The target was an SGNH hydrolase-type esterase domain-containing protein from Bacillota. Its binding site was a mostly helical surface near the C-terminus, where an exposed tryptophan and a small hydrophobic patch lay beside a run of acidic side chains. The binder was a nanobody (VHH) of 123 residues, numbered here sequentially rather than by an antibody scheme.

Target sequence: MKKHIVCFGDSNTHGYCARTGGRFGEEQRWTCLLQNKLGEEYLIIEEGLSGRTTCFSDPIHEGLNGLEYIYPCLMSHEPVDLLVIMLGTNDTKERFGSSAACIALGLKRLVQKAMATVDCWRGGRANILIVTPQNIHPNYARTEIAETMGAGCAQKSEKLAEEFRKIAELMGCHYLDGNKVITAEPNDIDYMHLTEQGHWQLAEALAEDIREILS

Starting nanobody: QVQLQESGGGLVQAGGSLRLSCTTSGRTSDIFTLSWFRQAPGEEREFVGAISASNDSTYYADSVKGRFTISRDNAKNTFYLQMNSLKTEDTAVYYCAALVTSGRRINEYDQYWGQGTQVTVSS

Computed backbone of the complex, before any changes:
Amino acid sequence: MKKHIVCFGDSNTHGYCARTGGRFGEEQRWTCLLQNKLGEEYLIIEEGLSGRTTCFSDPIHEGLNGLEYIYPCLMSHEPVDLLVIMLGTNDTKERFGSSAACIALGLKRLVQKAMATVDCWRGGRANILIVTPQNIHPNYARTEIAETMGAGCAQKSEKLAEEFRKIAELMGCHYLDGNKVITAEPNDIDYMHLTEQGHWQLAEALAEDIREILS
Amino acid sequence: QVQLQESGGGLVQAGGSLRLSCTTSGRTSDIFTLSWFRQAPGEEREFVGAISASNDSTYYADSVKGRFTISRDNAKNTFYLQMNSLKTEDTAVYYCAALVTSGRRINEYDQYWGQGTQVTVSS
Repeated sequence: MKKHIVCFGDSNTHGYCARTGGRFGEEQRWTCLLQNKLGEEYLIIEEGLSGRTTCFSDPIHEGLNGLEYIYPCLMSHEPVDLLVIMLGTNDTKERFGSSAACIALGLKRLVQKAMATVDCWRGGRANILIVTPQNIHPNYARTEIAETMGAGCAQKSEKLAEEFRKIAELMGCHYLDGNKVITAEPNDIDYMHLTEQGHWQLAEALAEDIREILS
Repeated sequence: QVQLQESGGGLVQAGGSLRLSCTTSGRTSDIFTLSWFRQAPGEEREFVGAISASNDSTYYADSVKGRFTISRDNAKNTFYLQMNSLKTEDTAVYYCAALVTSGRRINEYDQYWGQGTQVTVSS
């Protein structure tokens, strides 16, 4: 039986490529690179949806509230050996009006619901890795993406690592700060999406962490 | 901890080749990835390429793909950057950097840097 790893995230898990407006290919995006690095004993399950938040409903873009989807996601992919959550970038949008601390409470709610989805977990024990996404660069505000993101996103994003670490410790989750392993800058078009290099760096770190977690 | 020392920089004519070395010491078994960066005067540091210490997988910036190759010699604790078909735009101080795991803690990654070595490509 392969070990099932659900990668629950947003556009940076989906593999949005800012340069082309499309999706990084299967030899470029971190979920697919991770599958290749881990090999046939693992099954990487892609659940990246552009715009996904931890818990905020977006009246402009329906279906993006992670909290509302996590139950059917986990049950559809049972048995789950590990849930990897990389969210928070879209939660910084000005229209949601949330501080970094409130975004972390949203993450906590999402984690609580995932843990409470008891029938999905192999062996009956929840196993979750929280990944803080790469910070949004302040220059995003000069780009066209600022019309939908609004003001203050970079500043909020810079505070997420500390807040998410606290949540991971509180909830007994594994934790990875994406900023420690992704040394490439975000792309120079919208300054918030991962470059191909960033995808490679994240996949390298996740492969190492996942081997340790599931060993 | 981990210490890094670059060597092999110098002056080379455009179209030529040069090999840089990054000698590592200390807790070298904890090195997760080794990367090469470069910085031209007045510019920000630019990623050149990286090698995974666990499987020798490599990744290169578009500007150097096909011209530069990263390799290693574990017996000598040394990583190499082979630079071929050099262009004047490759002129920079080149740095090696190691991303190192802090013992066995998963979210404890540290990056260590060498002192840099100058590469000058003349026309």

All structures were predicted, and every effect described rests on a computed assessment of the interface rather than on a measurement.

In the starting complex, the nanobody's Thr33, Ala50 and Tyr59 gathered around target Trp200, while CDR3 lay across target Leu176, Val181 and the helix bearing Asp209, Glu212 and Ile213. Each variant was compared with the reference, meaning the best design up to that point.

The swap Y109W enlarged a CDR3 tyrosine that rested on target Leu176 and Val181 and hydrogen-bonded to Asp209. With Y109W, predicted binding came out weaker than for the reference, and the tyrosine stayed. The variant could not be placed reliably on the target, so its contacts were uncertain. An indole is bulkier than a phenol and holds its hydrogen-bond donor elsewhere, and either difference may have spoiled the fit.

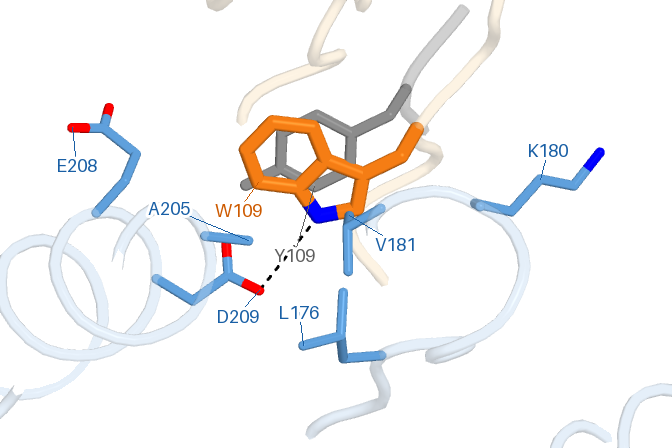
Y109W beside target Leu176, Val181 and Asp209, with the old side chain in gray, the new one in orange and target residues in blue. The close-ups each come from a single predicted structure, whose polar contacts are dashed; a bond that most other predictions lack is treated as absent in the text.

N107G removed the side chain of a CDR3 asparagine that only grazed target Arg165 and Tyr175. As a result of this swap, a great deal of predicted affinity was gained, and the variant became the reference. Gly107 made only light contact with target Tyr175, Leu176 and Asp209, while in CDR2 the binder's Ser57 acquired a hydrogen bond to target Lys37. The local contacts hardly explained so large an effect. Glycine may have allowed the loop a backbone shape that seated the whole nanobody better.

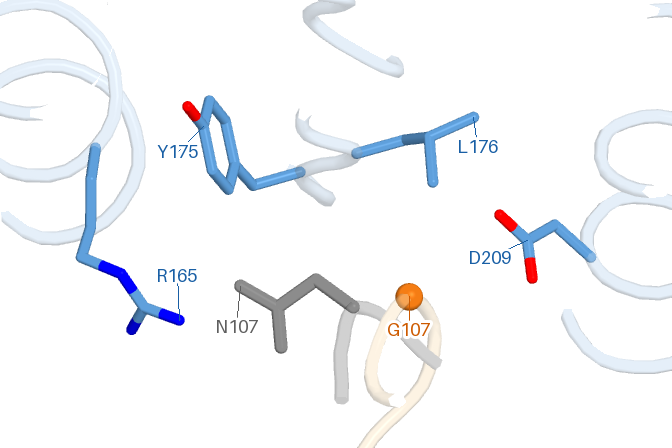
N107G with target Arg165, Tyr175, Leu176 and Asp209.

I106W put a large aromatic ring in place of a CDR3 isoleucine that nestled against target Asp209, Glu212 and Ile213. The modelled interaction between the target and this variant suffered badly, and Ile106 was retained. Trp106 touched only Glu212. Probably the compact, branched isoleucine fitted a shallow stretch of helix surface that could not accommodate a broad, rigid indole.

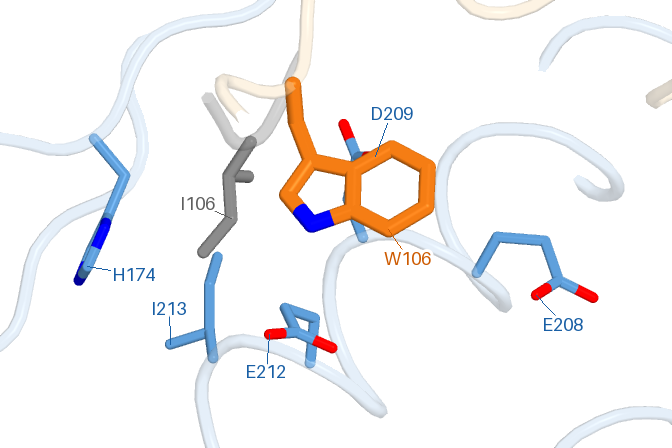
I106W with target Asp209, Glu212 and Ile213.

In CDR1, T33K replaced a threonine that, in the reference, lay against target Trp200 and hydrogen-bonded to Glu204. Much weaker binding was computed for T33K, and the swap was dropped. No dependable binding arrangement emerged. Although a lysine might seem a good partner for the glutamate, its long, charged chain probably found no room beside the tryptophan.

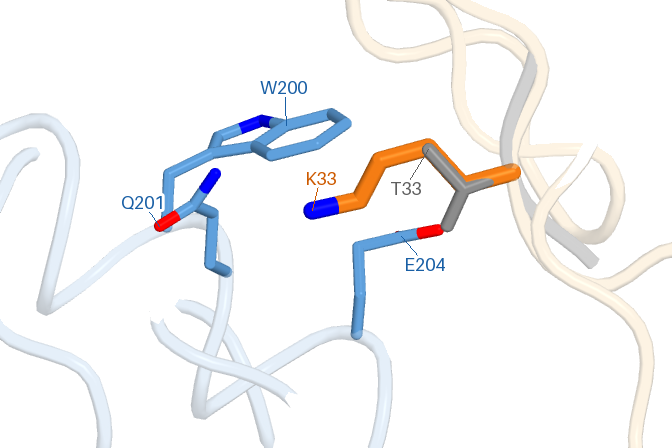
T33K laid onto the earlier design's pose, with target Trp200, Gln201 and Glu204.

The neighbouring swap F32N exchanged a CDR1 phenylalanine, which lay over target Glu204, Ala205 and Glu208, for a small amide. In the prediction, it rendered the binder stickier toward the target, and it joined N107G in the reference. Asn32 hydrogen-bonded to target Glu208, and the binder's Tyr109 gained packing against target Ala205 and Asp209. A neutral polar group plausibly suited the flanking carboxylates better than a hydrophobic ring did, and its smaller size may have let CDR3 settle closer.

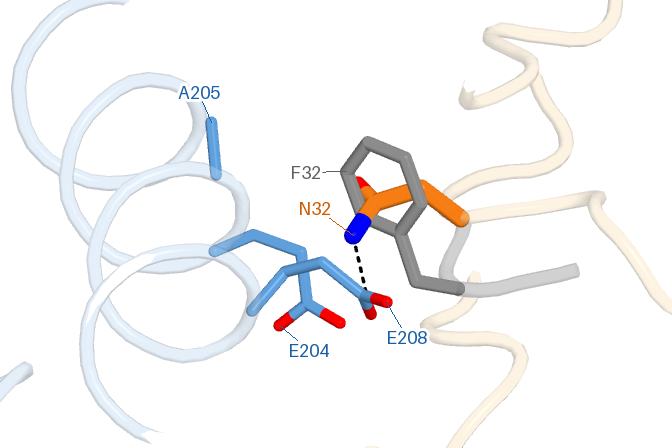
F32N with target Glu204, Ala205 and Glu208.

T101R introduced a positive charge at a CDR3 threonine that leaned on target Glu208. With T101R, predicted binding came out about equal to that of the reference, which was kept. Arg101 formed a salt bridge with target Glu212 in place of the old contact. An exposed ion pair often repays little more than the cost of shedding water and ordering a long side chain, and that may have been the case here.

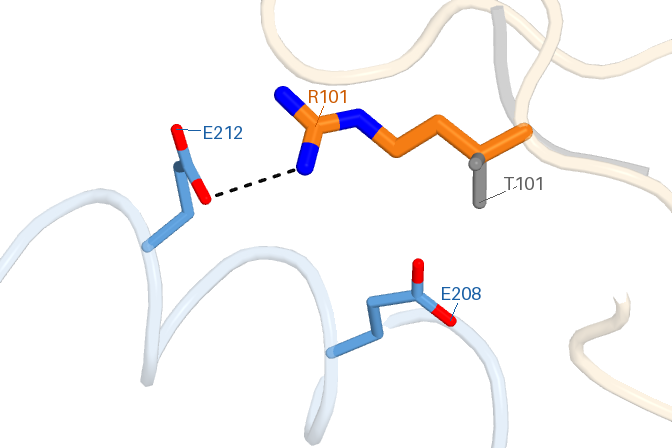
T101R with target Glu208 and Glu212.

N32D turned the CDR1 amide that hydrogen-bonded to target Glu208 into a carboxylate of nearly the same shape. As a result, much of the predicted affinity was lost, and Asn32 remained. The position of this variant on the target was uncertain, but charge offered a likely explanation. Aspartate lacks the amide's hydrogen-bond donor and would have faced repulsion from target Glu204 and Glu208.

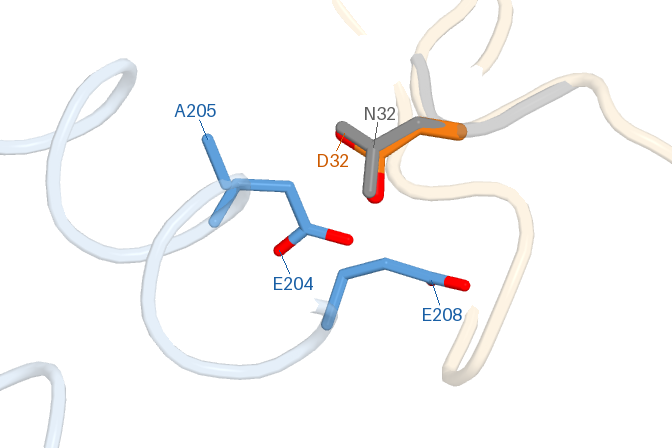
N32D superimposed on the earlier design's pose, with target Glu204, Ala205 and Glu208.

Y109V shortened the CDR3 tyrosine, which by now touched target Leu176, Val181, Ala205 and Asp209 and hydrogen-bonded to Asp209 and the Ala205 backbone. The predicted interaction suffered severely, and the reference stood. Val109 touched target Lys180 and Val181 and made no hydrogen bonds. Valine was evidently greasy enough for the hydrophobic patch, but seemed too short to span the gap to the helix and had no polar tip to offer it.

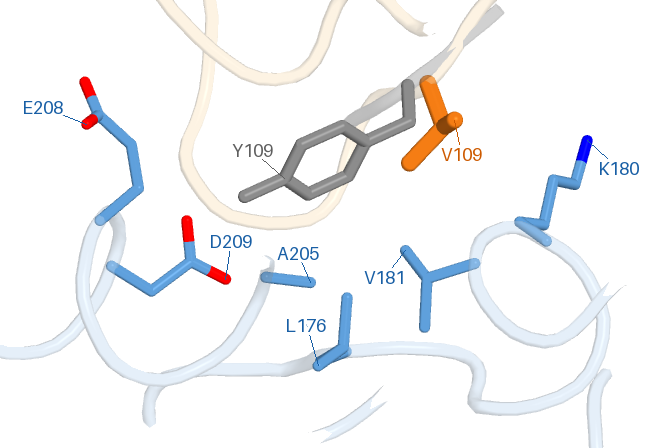
Y109V with target Leu176, Lys180, Val181, Ala205 and Asp209.

R105H replaced a CDR3 arginine that formed a salt bridge with target Glu169. Essentially unaltered binding was computed for this variant, and the swap was not carried forward. His105 found no lasting partner on the target, and the hydrogen bond from binder Asn32 to target Glu208 also disappeared. Both interactions therefore appeared dispensable, the salt bridge perhaps because it lay at the wet rim of the interface.

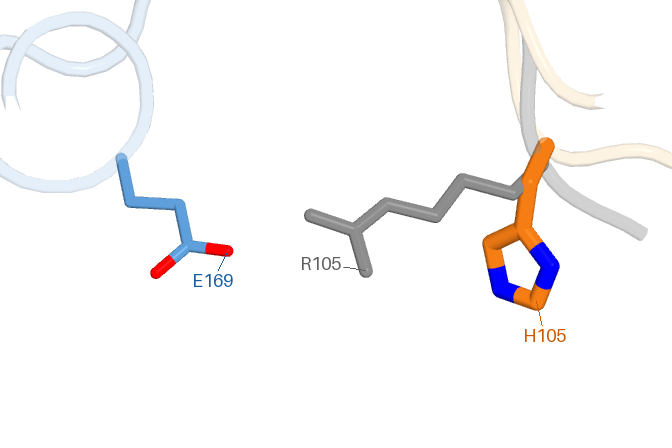
R105H with target Glu169.

T101I made the CDR3 threonine beside target Glu208 larger and wholly nonpolar. This left the binder no more or less sticky in the prediction, so Thr101 stayed. Ile101 still leaned on Glu208. Elsewhere, binder Asn32 traded its hydrogen bond to target Glu208 for packing against Glu204, and binder Ser52 came into contact with target Trp200. These small rearrangements seemed either to cancel or to matter little.

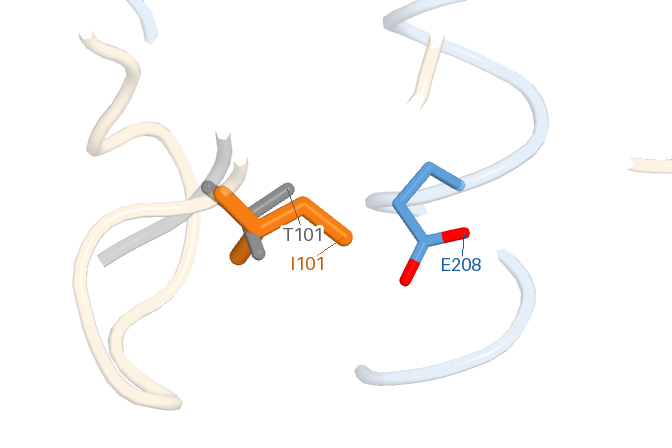
T101I with target Glu208.

T101V preserved the shape of that same threonine against target Glu208 but exchanged its hydroxyl for a methyl group. With T101V, computed binding came out level with the reference, which again was unchanged. Val101 kept the contact with Glu208. Since threonine, arginine, isoleucine and valine fared alike, the position appeared to depend on neither a hydroxyl nor a close steric fit.

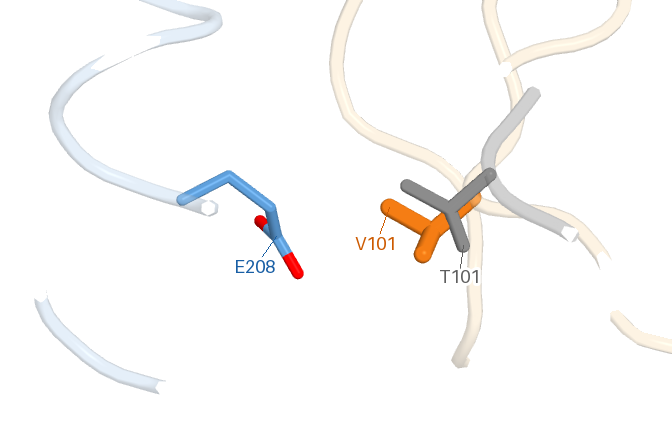
T101V with target Glu208.

R105N put a short, neutral amide where the CDR3 arginine paired with target Glu169. Predicted affinity was neither gained nor lost as a result, and Arg105 was kept. Asn105 had no persistent target contact; binder Ser52 gained packing against target Trp200, and binder Asn32 lost its bond to target Glu208. Together with the histidine variant, this suggested that the salt bridge contributed little overall.

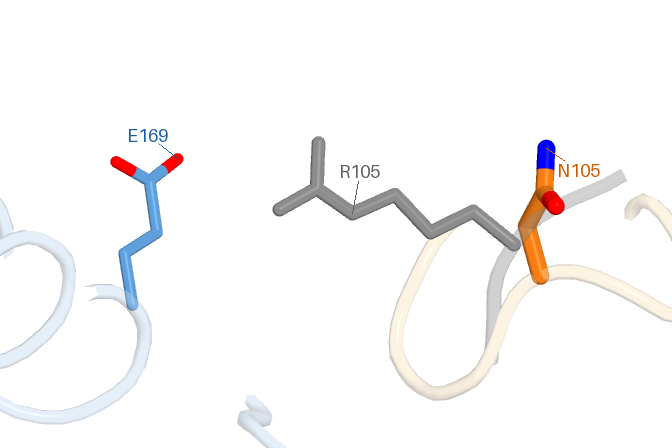
R105N with target Glu169.

Y109M substituted a flexible, nonpolar chain for the CDR3 tyrosine that linked target Leu176 and Val181 with Ala205 and Asp209. The modelled interaction with the target suffered greatly, and the swap was discarded. Met109 touched target Val181, Ala205 and Glu208 but made no hydrogen bonds. Framework Phe37 of the binder gained a contact with target Thr183, while binder Asn32 lost its bond to target Glu208. With tryptophan, valine and methionine all falling short, the position seemed to need tyrosine's particular combination of a flat ring and a terminal hydroxyl.

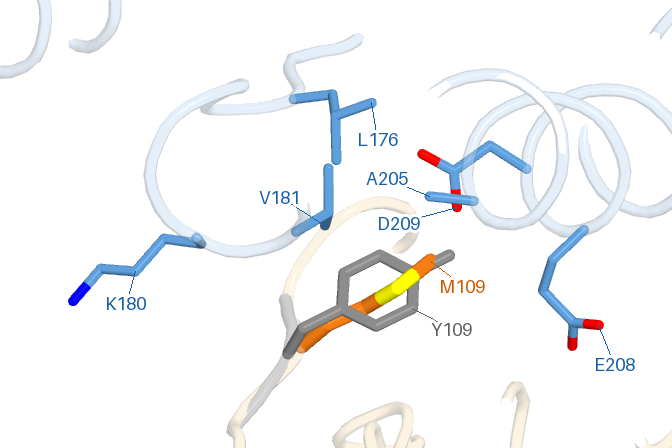
Y109M with target Leu176, Val181, Ala205, Glu208 and Asp209.

In CDR2, N55D placed a negative charge on an asparagine that had no stable contact with the target. Tighter binding was computed for N55D, and the variant became the reference. Asp55 formed a salt bridge with target Lys37, although it also came near the like charge of target Glu204. That glutamate gained a hydrogen bond from binder Ser54 and packing from binder Asn32. The new attractions presumably outweighed the repulsion. The same chemical change had been costly at binder position 32, probably because the charged neighbours there were acidic, whereas here a lysine was within reach.

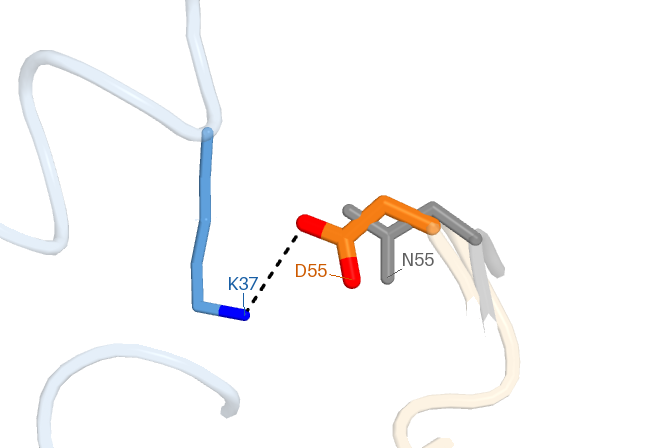
N55D with target Lys37.

S52W brought a bulky ring to a CDR2 serine that sat against target Trp200 and hydrogen-bonded to Glu204. The swap rendered the binder far less sticky in the prediction, and Ser52 was retained. The complex could not be modelled with confidence, so no new contacts could be assigned. Tryptophan would have removed the serine hydroxyl and probably overfilled the space beside the target's own indole.

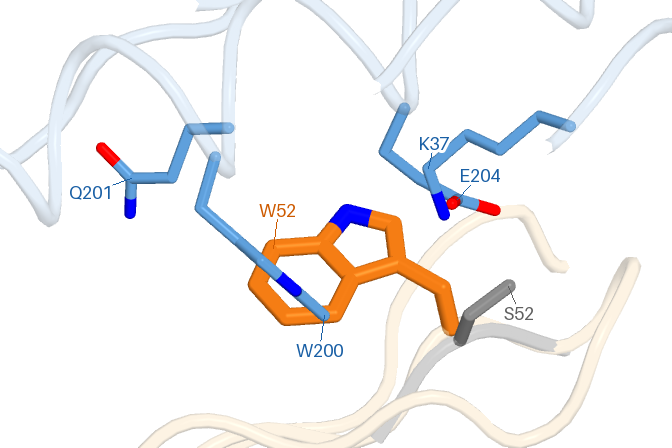
S52W laid onto the earlier design's pose, with target Lys37, Trp200, Gln201 and Glu204.

The best design overall carried F32N, N55D and N107G. It was predicted to bind far better than the starting nanobody, and its interface was modelled with confidence.

Final nanobody: QVQLQESGGGLVQAGGSLRLSCTTSGRTSDINTLSWFRQAPGEEREFVGAISASDDSTYYADSVKGRFTISRDNAKNTFYLQMNSLKTEDTAVYYCAALVTSGRRIGEYDQYWGQGTQVTVSS

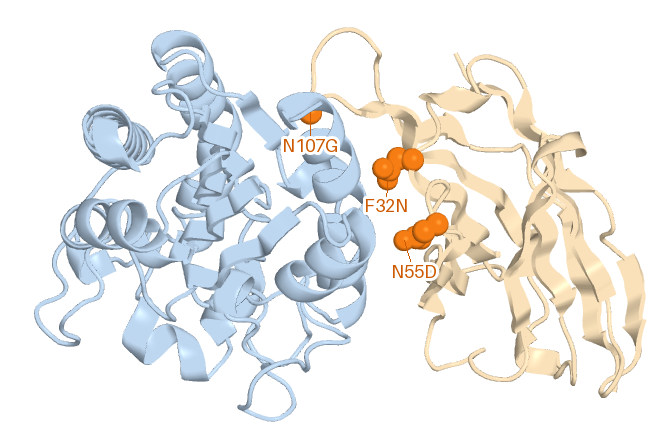
The whole final complex, with the target in pale blue, the binder in pale orange and the side chains that differ from the start as orange spheres.

The predictions favored a binder that held this target in two regions. In one, binder Thr33, Ala50, Ser52 and Tyr59 surrounded target Trp200, with binder Phe47 and Tyr59 covering target Gln197. Small hydroxyl-bearing side chains were preferred at positions 33 and 52 over the larger ones tried. In the other, CDR3 did best with tyrosine at 109, reaching from target Leu176 and Val181 to hydrogen-bond with Asp209 and the Ala205 backbone, with a compact isoleucine at 106 against target Ile213, and with glycine at 107.

Around these anchors, the predictions favored polarity matched to the immediate neighbours. Binder position 32 preferred a neutral amide, which in the final design bonded to the backbone of target Glu204, and position 55 preferred a carboxylate facing target Lys37. Binder positions 101 and 105 tolerated every swap tried, and making or breaking a salt bridge there had little computed effect. The changes to avoid were tryptophan at 52 or 106, lysine at 33, a negative charge at 32, and loss of the tyrosine at 109.